Interviewer: The target is the heat shock protein HspQ from Motilimonas, and the binder is a nanobody.

Target sequence: MTHCKFHMGQLVEHQVHGYRGVIYGVDAAFNLAEQQYQHLLSSGENIMQPWYLVMVDDSNKLAYIAESNLLESDDHEHIRHPMLAYVFAHFNGERYFLNESIH

Starting nanobody: QVQLVESGGGLVQAGDSLRLSCAASGLTISDYTMGWFRQAPGREREFVASISWSGDTSYGTDSVKGRFAISRDNAKNTMYLQMNSLKPEDTAVYYCAAFRWEDAFTVDLYWGQGTQVTVSS

Folding the sequences together gives this model.
């Protein structure tokens, strides 16, 4: 059972850096190419929480962010990201919904 | 704006070689861990090779190690993947990626659009 606070299409804000984004992927624990993260992580505690793939607003940046660094966004404006339309088909004023042709 | 553009893919015969290139703009590749990933139809994206900001290399599997070699040219801001002794199982879309820790809880990611490699038997 996954205890993830956030879900696909949800608008979030980075707690430290202050930017907004939309969640387009959810991992119950850190899962970004194990060989890569083993060489880059100095602490094991941050890998035992959910991590999220986020399209960062007003950029072409993607970010992989631990749950402890995310807040639900109170700002419901559209996310501006070049990848958005490839993943999401619809925004209802609160969250995004997946494009059914993307798997 | 960051762009990673792969090139050098194509259709080849088993046993052939290919060299993939990833030209970067909007970032300096020497500040990032640069990597190659591949994805065959119906399969998950697979780690192929990486080269760290300090030049350390890593390879995903034993079958890739010894056949493939990752390198970079910082002056051209371009990363390469030399693929030798290609096999049909190497058929995939190959993606260039750039990774950097922003902090202990945040990884910045950029992906290219991919280049198709097809190896016929």
């Amino acid at each position: 059972m996954t205890h993830c606070k956030f879900h696909m299409g949800q608008l979030v804000e980075h707690q430290v850096h202050g930017y907004r984004g939309v969640i387009y992927g959810v991992d119950a624990a850190f899962n970004l190419a194990e060989q890569q993260y083993q060489h880059l992580l100095s602490s094991g505690e941050n890998i035992m929480q959910p991590w999220y793939l986020v399209m960062v607003d007003d950029s072409n940046k993607l970010a992989y962010i631990a749950e402890s660094n995310l807040l639900e966004s109170d700002d419901h404006e559209h996310i501006r990201h070049p990848m958005l339309a490839y993943v999401f088909a619809h925004f209802n004023g609160e969250r995004y919904f997946l494009n059914e042709s993307i798997h | 704006q960051v762009q990673l553009v792969e090139s050098g893919g194509g259709l080849v015969q088993a046993g052939d070689s290919l060299r993939l290139s990833c030209a970067a703009s909007g970032l300096t590749i020497s500040d990032y861990t640069m990597g190659w990933f591949r994805q065959a139809p119906g399969r998950e994206r697979e780690f192929v090779a990486s080269i760290s900001w300090s030049g350390d290399t890593s390879y995903g599997t034993d079958s890739v190690k010894g056949r493939f070699a990752i390198s970079r040219d910082n002056a051209k801001n371009t990363m390469y993947l030399q693929m030798n002794s290609l096999k049909p199982e190497d058929t995939a879309v190959y993606y260039c990626a750039a990774f950097r820790w922003e902090d202990a809880f945040t990884v910045d990611l950029y992906w290219g659009q991919g280049t198709q490699v097809t190896v016929s038997s």

What is the site like?

Designer: It combines strand residues such as W51, L62 and Y64 with helical Y37 and L40 and loop residues H17, F30 and K61. The nanobody meets it mainly through CDR3, and its numbering is sequential, not an antibody scheme. All structures and binding outcomes here are computed predictions, not measurements. Each mutant builds on the best design so far, and only improvements carry forward.

Interviewer: Binder L109 rests against target L32 and L62, with a backbone hydrogen bond to L62. If I introduce L109K, does binding go down?

Designer: Yes, predicted binding drops sharply, and no reliable pose emerges. Lysine probably pays heavily for bringing a charge between leucines.

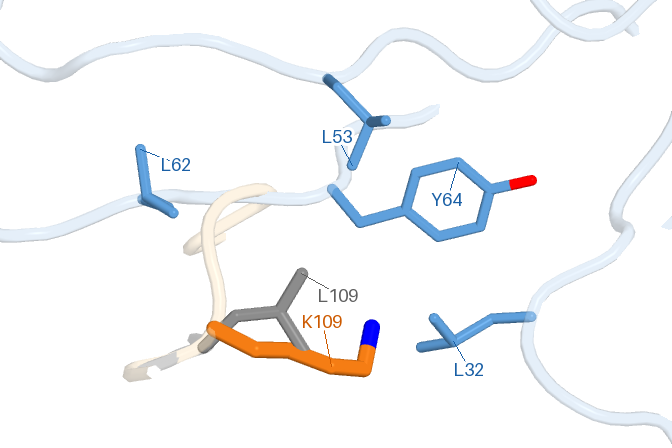
L109K overlaid on the earlier pose, with the old side chain gray, the new one orange, and target L32, L53, L62 and Y64 blue. Throughout, dashed lines are the polar contacts of just the one model drawn; the text counts only contacts that most of the models share.

Interviewer: Does L109A, at that same leucine contact, bind less well than the starting design?

Designer: Yes, it is predicted to bind less well. Its placement is uncertain, but the smaller loss suggests that removing hydrophobic bulk costs less than adding charge.

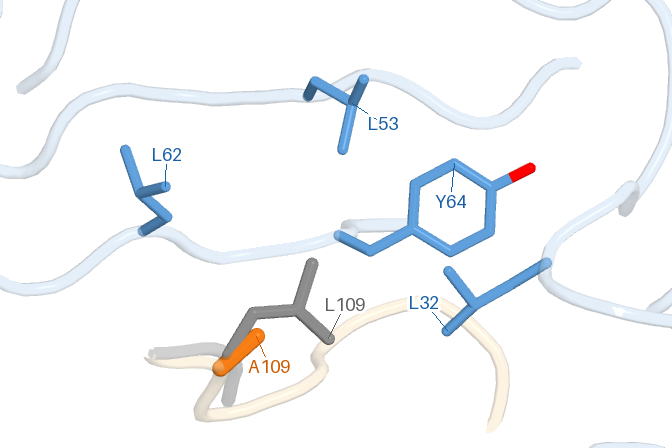
L109A overlaid on the earlier pose, near target L32, L53, L62 and Y64.

Interviewer: Binder T106 hydrogen-bonds to target H14. Is T106D an upgrade or a downgrade?

Designer: A predicted downgrade, with no dependable pose. Aspartate may be unable to reproduce the hydrogen bonding of threonine's neutral hydroxyl.

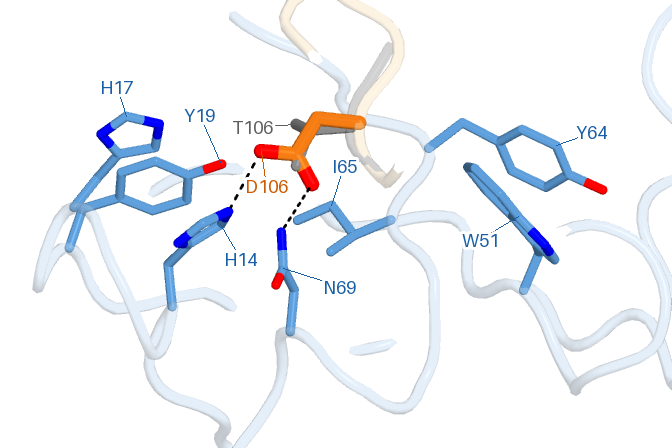
T106D among target H14, H17, Y19 and N69.

Interviewer: Say we engineer T106M at that H14 contact. Gain, loss, or no real change?

Designer: A large predicted loss, and the arrangement is again unresolved. Methionine is longer and has no hydroxyl, so both results suggest a preference for a small, neutral hydrogen-bonding residue.

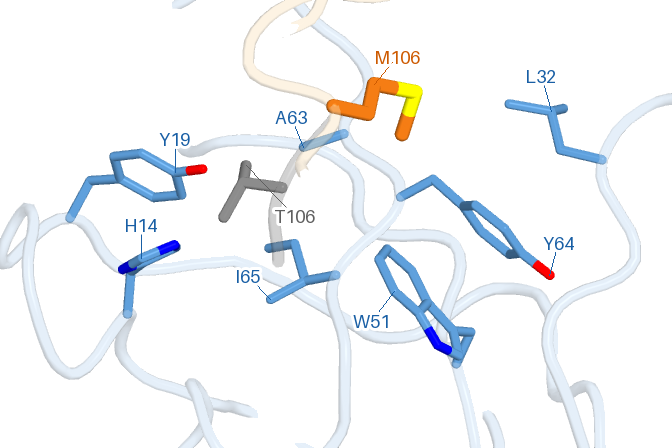
T106M overlaid on the earlier pose, near target H14, W51 and Y64.

Interviewer: Binder Y110, late in CDR3, lies against target K61. What is the expected outcome of Y110Q?

Designer: Probably much weaker binding. There is no trustworthy pose, but glutamine plausibly lacks the broad face that a ring offers lysine's carbon chain.

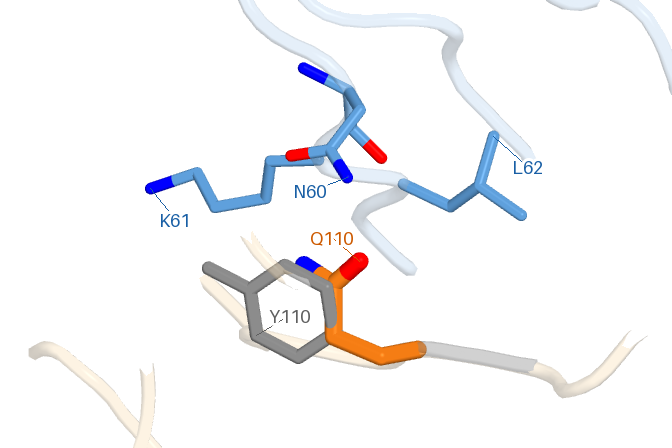
Y110Q overlaid on the earlier pose, beside target N60, K61 and L62.

Interviewer: In CDR3, F99 has no steady contact, W101 touches target F30, L40 and W51, and F105 meets target N46, A66 and N69. If I introduce F99L/W101R/F105Y, does binding go down?

Designer: Yes, it falls steeply in the prediction, and the binder cannot be placed reliably. Arginine may suit tryptophan's hydrophobic patch poorly, though no substitution can be singled out.

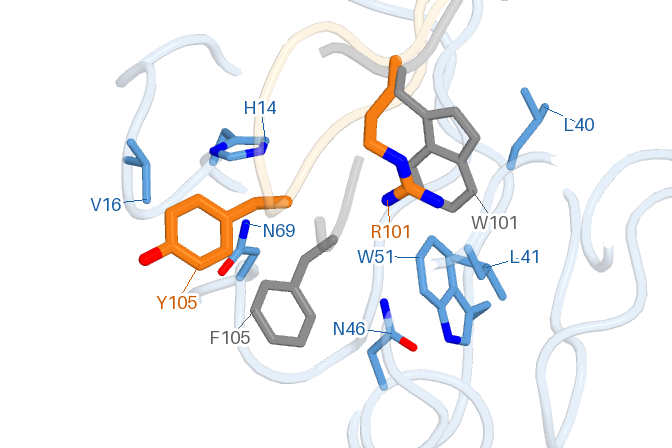
W101R/F105Y overlaid on the earlier pose, near target L40, N46, W51 and N69.

Interviewer: Take Y59Q/F105N/V107I. Y59 in CDR2 has no lasting contact, while binder F105 and V107 pair their backbones with target A66 and Y64. Does this mutant bind less well than the start?

Designer: No, it is predicted to bind better and becomes the best design so far. Both backbone pairings persist. N105 hydrogen-bonds to target N46, I107 nestles against target F30 and Y64, and binder D103 gains a hydrogen bond to target N69. Q59 still has no steady partner. Added polar bonding and hydrophobic packing could both help, but the credit belongs to the set.

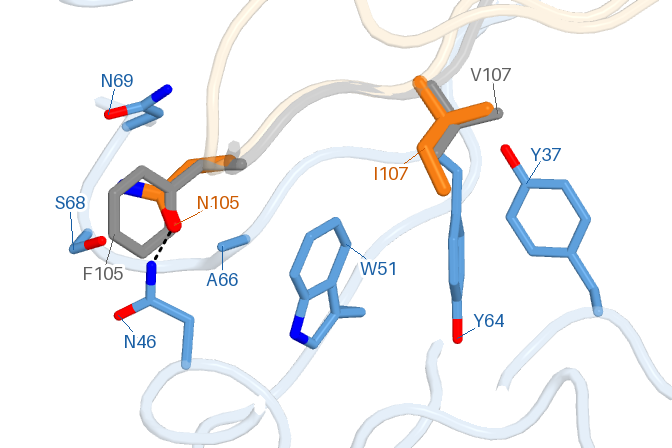
F105N/V107I with target N46, Y64, A66 and N69.

Interviewer: Binder D108 touches target K61 and forms a salt bridge with it. Is D108V an upgrade or a downgrade?

Designer: A predicted upgrade, and it carries forward. Valine still leans on K61, while binder E102 gains a salt bridge to that lysine and a hydrogen bond to target Y19. The charge pairing seems to be handed over, and valine may also suit this strand-like stretch.

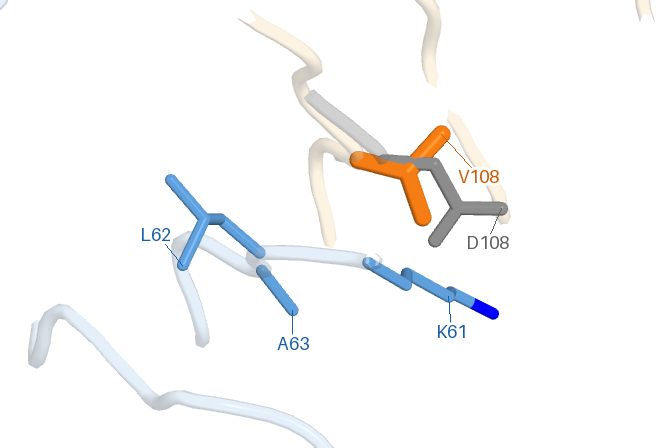
D108V beside target K61, L62 and A63.

Interviewer: W53 in CDR2 only grazes target L40. Say we engineer W53R. Gain, loss, or no real change?

Designer: No real change in predicted binding, so W53 stays. Arginine finds no consistent partner, suggesting that this position is peripheral.

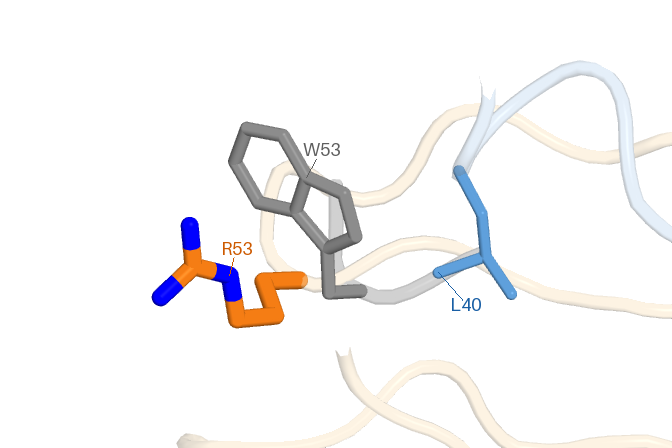
W53R near target L40.

Interviewer: Binder E102 sits against target H17 and Y19, with those bonds to Y19 and K61. What should we expect from E102N?

Designer: Probably greatly diminished binding, with no settled pose. Asparagine is shorter and uncharged, so it cannot form the salt bridge and may fall short of Y19.

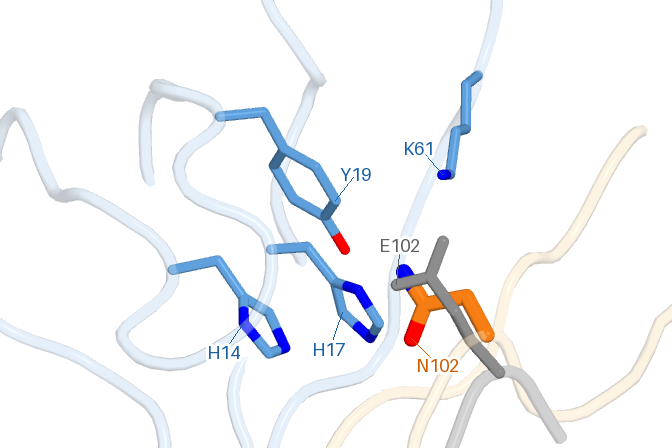
E102N overlaid on the earlier pose, near target H17, Y19 and K61.

Interviewer: Binder N105 hydrogen-bonds to target N46, T106 now bonds to target H14 and N69, and Y110 touches target N60 and K61. If I introduce N105S/T106I/Y110L, does binding go down?

Designer: Yes, a large drop is predicted, and the geometry is uncertain. Losing the hydroxyl at 106 and the ring at 110 fits the earlier single substitutions, while serine's share is unknown.

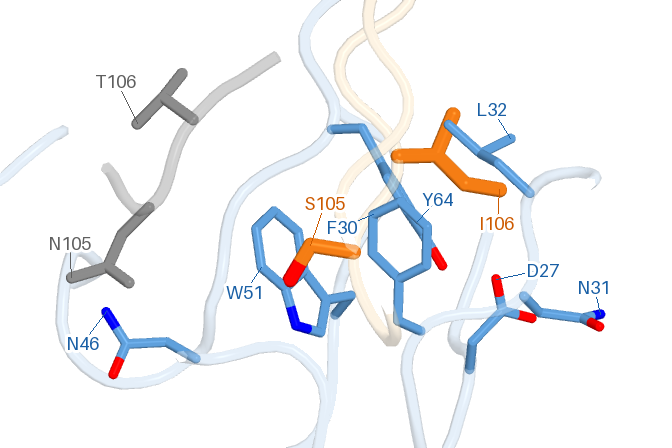
N105S/T106I overlaid on the earlier pose, near target F30, N46, W51 and Y64.

Interviewer: E102D/L109V/Y110D alters the binder's contacts with target Y19 and K61, with L62, and with N60 and K61, respectively. Does it bind less well than the best design so far?

Designer: Yes, far less well by prediction, and without a credible pose. All three side chains shorten and may no longer reach their partners, but their effects cannot be separated.

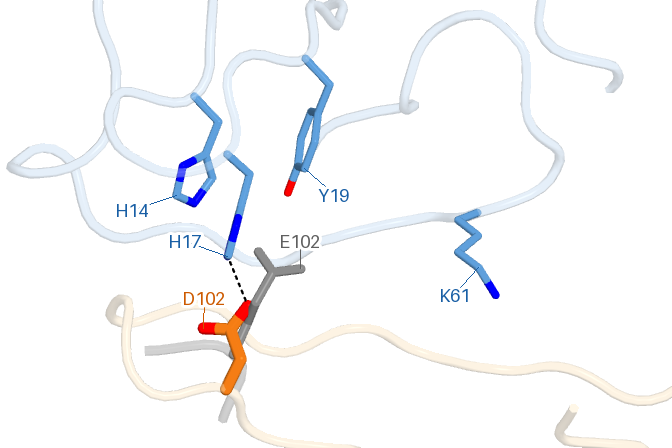
E102D with target H14, H17, Y19 and K61.

Interviewer: S50 in CDR2 has no steady partner, binder F99 now brushes target Y37, and Y110 lies along target N60 and K61. Is S50D/F99W/Y110N an upgrade or a downgrade?

Designer: A downgrade in modelled binding. W99 reaches target Q36, but neither D50 nor N110 holds a contact, and binder W101 loses a hydrogen bond to the backbone of target L40. The missing tyrosine packing is a plausible contributor.

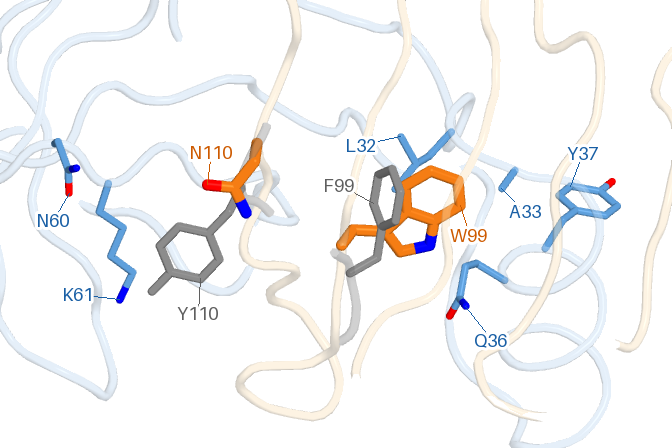
F99W/Y110N with target Q36, Y37, N60 and K61.

Interviewer: Binder I107 sits among target F30, Y37 and Y64. Say we put in I107F. Gain, loss, or no real change?

Designer: A heavy predicted loss. No clear pose is available, but a rigid ring may be too bulky for a space that accommodates isoleucine, even with aromatic neighbors.

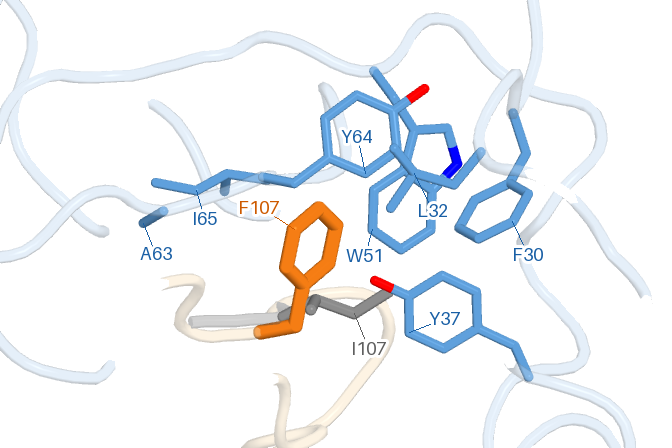
I107F overlaid on the earlier pose, among target F30, Y37 and Y64.

Interviewer: T33 in CDR1 makes only glancing contact with target L40. What is the expected outcome of T33V?

Designer: Probably unchanged binding, so T33 stays. Valine meets target H39, and binder L109 picks up target A63. These extra contacts apparently add little, and valine closely resembles threonine in shape.

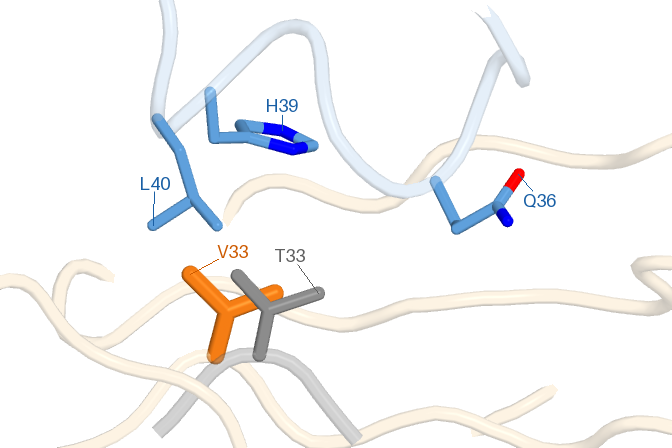
T33V near target Q36, H39 and L40.

Interviewer: Binder F99 skims target Y37, W101 engages target L40 and W51, and I107 occupies that aromatic cluster. If I introduce F99Y/W101H/I107E, does binding go down?

Designer: Yes, predicted binding falls a long way, and the pose shifts. Y99 meets target L40 and L41, while H101 scarcely reaches target S42 and S43. E107 touches target L41 and Y64 and keeps its backbone bond, but binder L109 loses its packing against target L62. A smaller ring and a new charge probably suit this hydrophobic surface poorly, though neither is isolated.

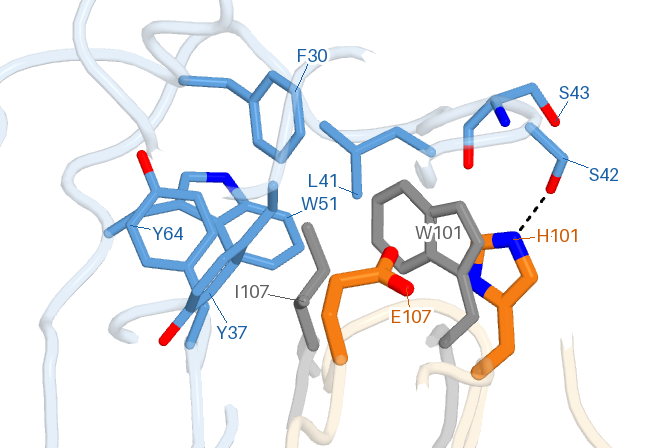
W101H/I107E with target L41, S42, S43, W51 and Y64.

Interviewer: S50R/F99L/Y110L changes the binder's unengaged serine, its light touch on target Y37, and its contact with target N60 and K61. Does it bind less well than the best design so far?

Designer: Yes, it is computed to bind less well. R50 touches target L40 and hydrogen-bonds to the L41 backbone, and L99 meets target Y37, L40 and L41. Binder F37 gains target L40, while binder W111 rests against and hydrogen-bonds to target Y37. However, L110 keeps only K61, and binder W101 loses its bond to the L40 backbone. The contacts alone don't explain the decline, though losing Y110 may outweigh the additions.

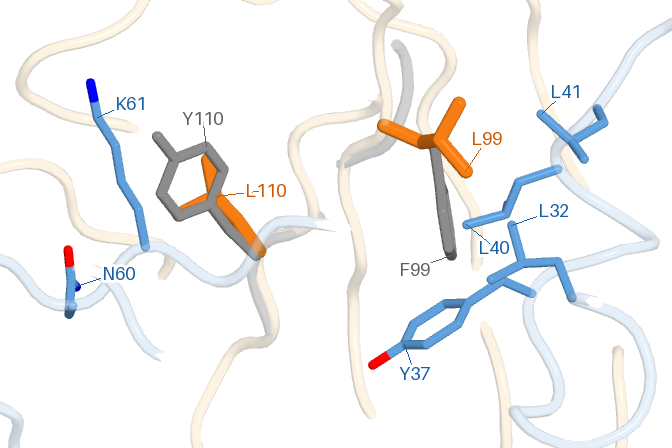
F99L/Y110L with the old binder overlaid on the new pose, near target Y37, L40, L41 and K61.

Interviewer: What about F99V alone, replacing the ring that grazes target Y37? Upgrade or downgrade?

Designer: A predicted upgrade, and it is kept. V99 tucks against target L40 and L41, binder F37 gains L40, and binder I107 gains L41, although W101 loses its bond to the L40 backbone. A compact side chain may let these leucines settle more snugly against the nanobody. Leucine and tyrosine at 99 reach them too, but only in combinations that obscure their own effects.

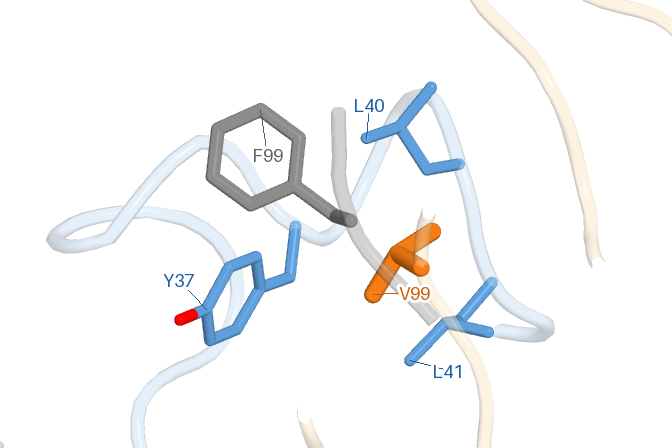
F99V with target Y37, L40 and L41.

Interviewer: Which design comes out best overall?

Designer: The one carrying Y59Q/F99V/F105N/V107I/D108V. It is predicted to bind far better than the start, and its interface is modelled with confidence.

Final nanobody: QVQLVESGGGLVQAGDSLRLSCAASGLTISDYTMGWFRQAPGREREFVASISWSGDTSQGTDSVKGRFAISRDNAKNTMYLQMNSLKPEDTAVYYCAAVRWEDANTIVLYWGQGTQVTVSS

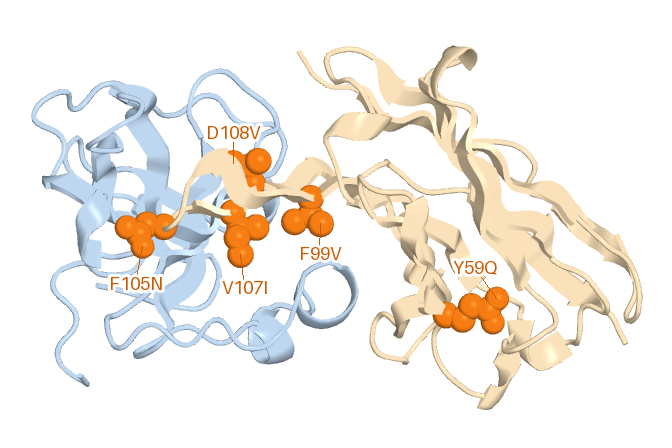
The whole final complex, with the target pale blue, the binder pale orange, and side chains that differ from the start as orange spheres.

Interviewer: So what does this target want from a binder?

Designer: The predictions favor a CDR3 that runs along the target like an extra strand, with binder positions 105, 107 and 109 making backbone hydrogen bonds to target A66, Y64 and L62. They favor hydrophobic side chains of fitting size: valine at 99 against target L40 and L41, isoleucine at 107 against F30, L41 and Y64, and leucine at 109 against Y37 and L62. Binder W101 covers target F30, L41 and W51, although it is never changed alone.

Around that core, they favor glutamate at 102 for target Y19 and K61, and threonine at 106 for target H14 and N69. Binder D103 adds hydrogen bonds to target H17 and N69, and asparagine at 105 is supported only as part of a set. Valine at 108 and tyrosine at 110 supply packing against target K61.

They argue against lysine or alanine at 109, a bulky ring at 107, a short neutral residue at 102, and giving up the threonine at 106 or the tyrosine at 110. Extra contacts from positions 33 or 50 are no guarantee of better predicted binding, so the fit of CDR3 comes first.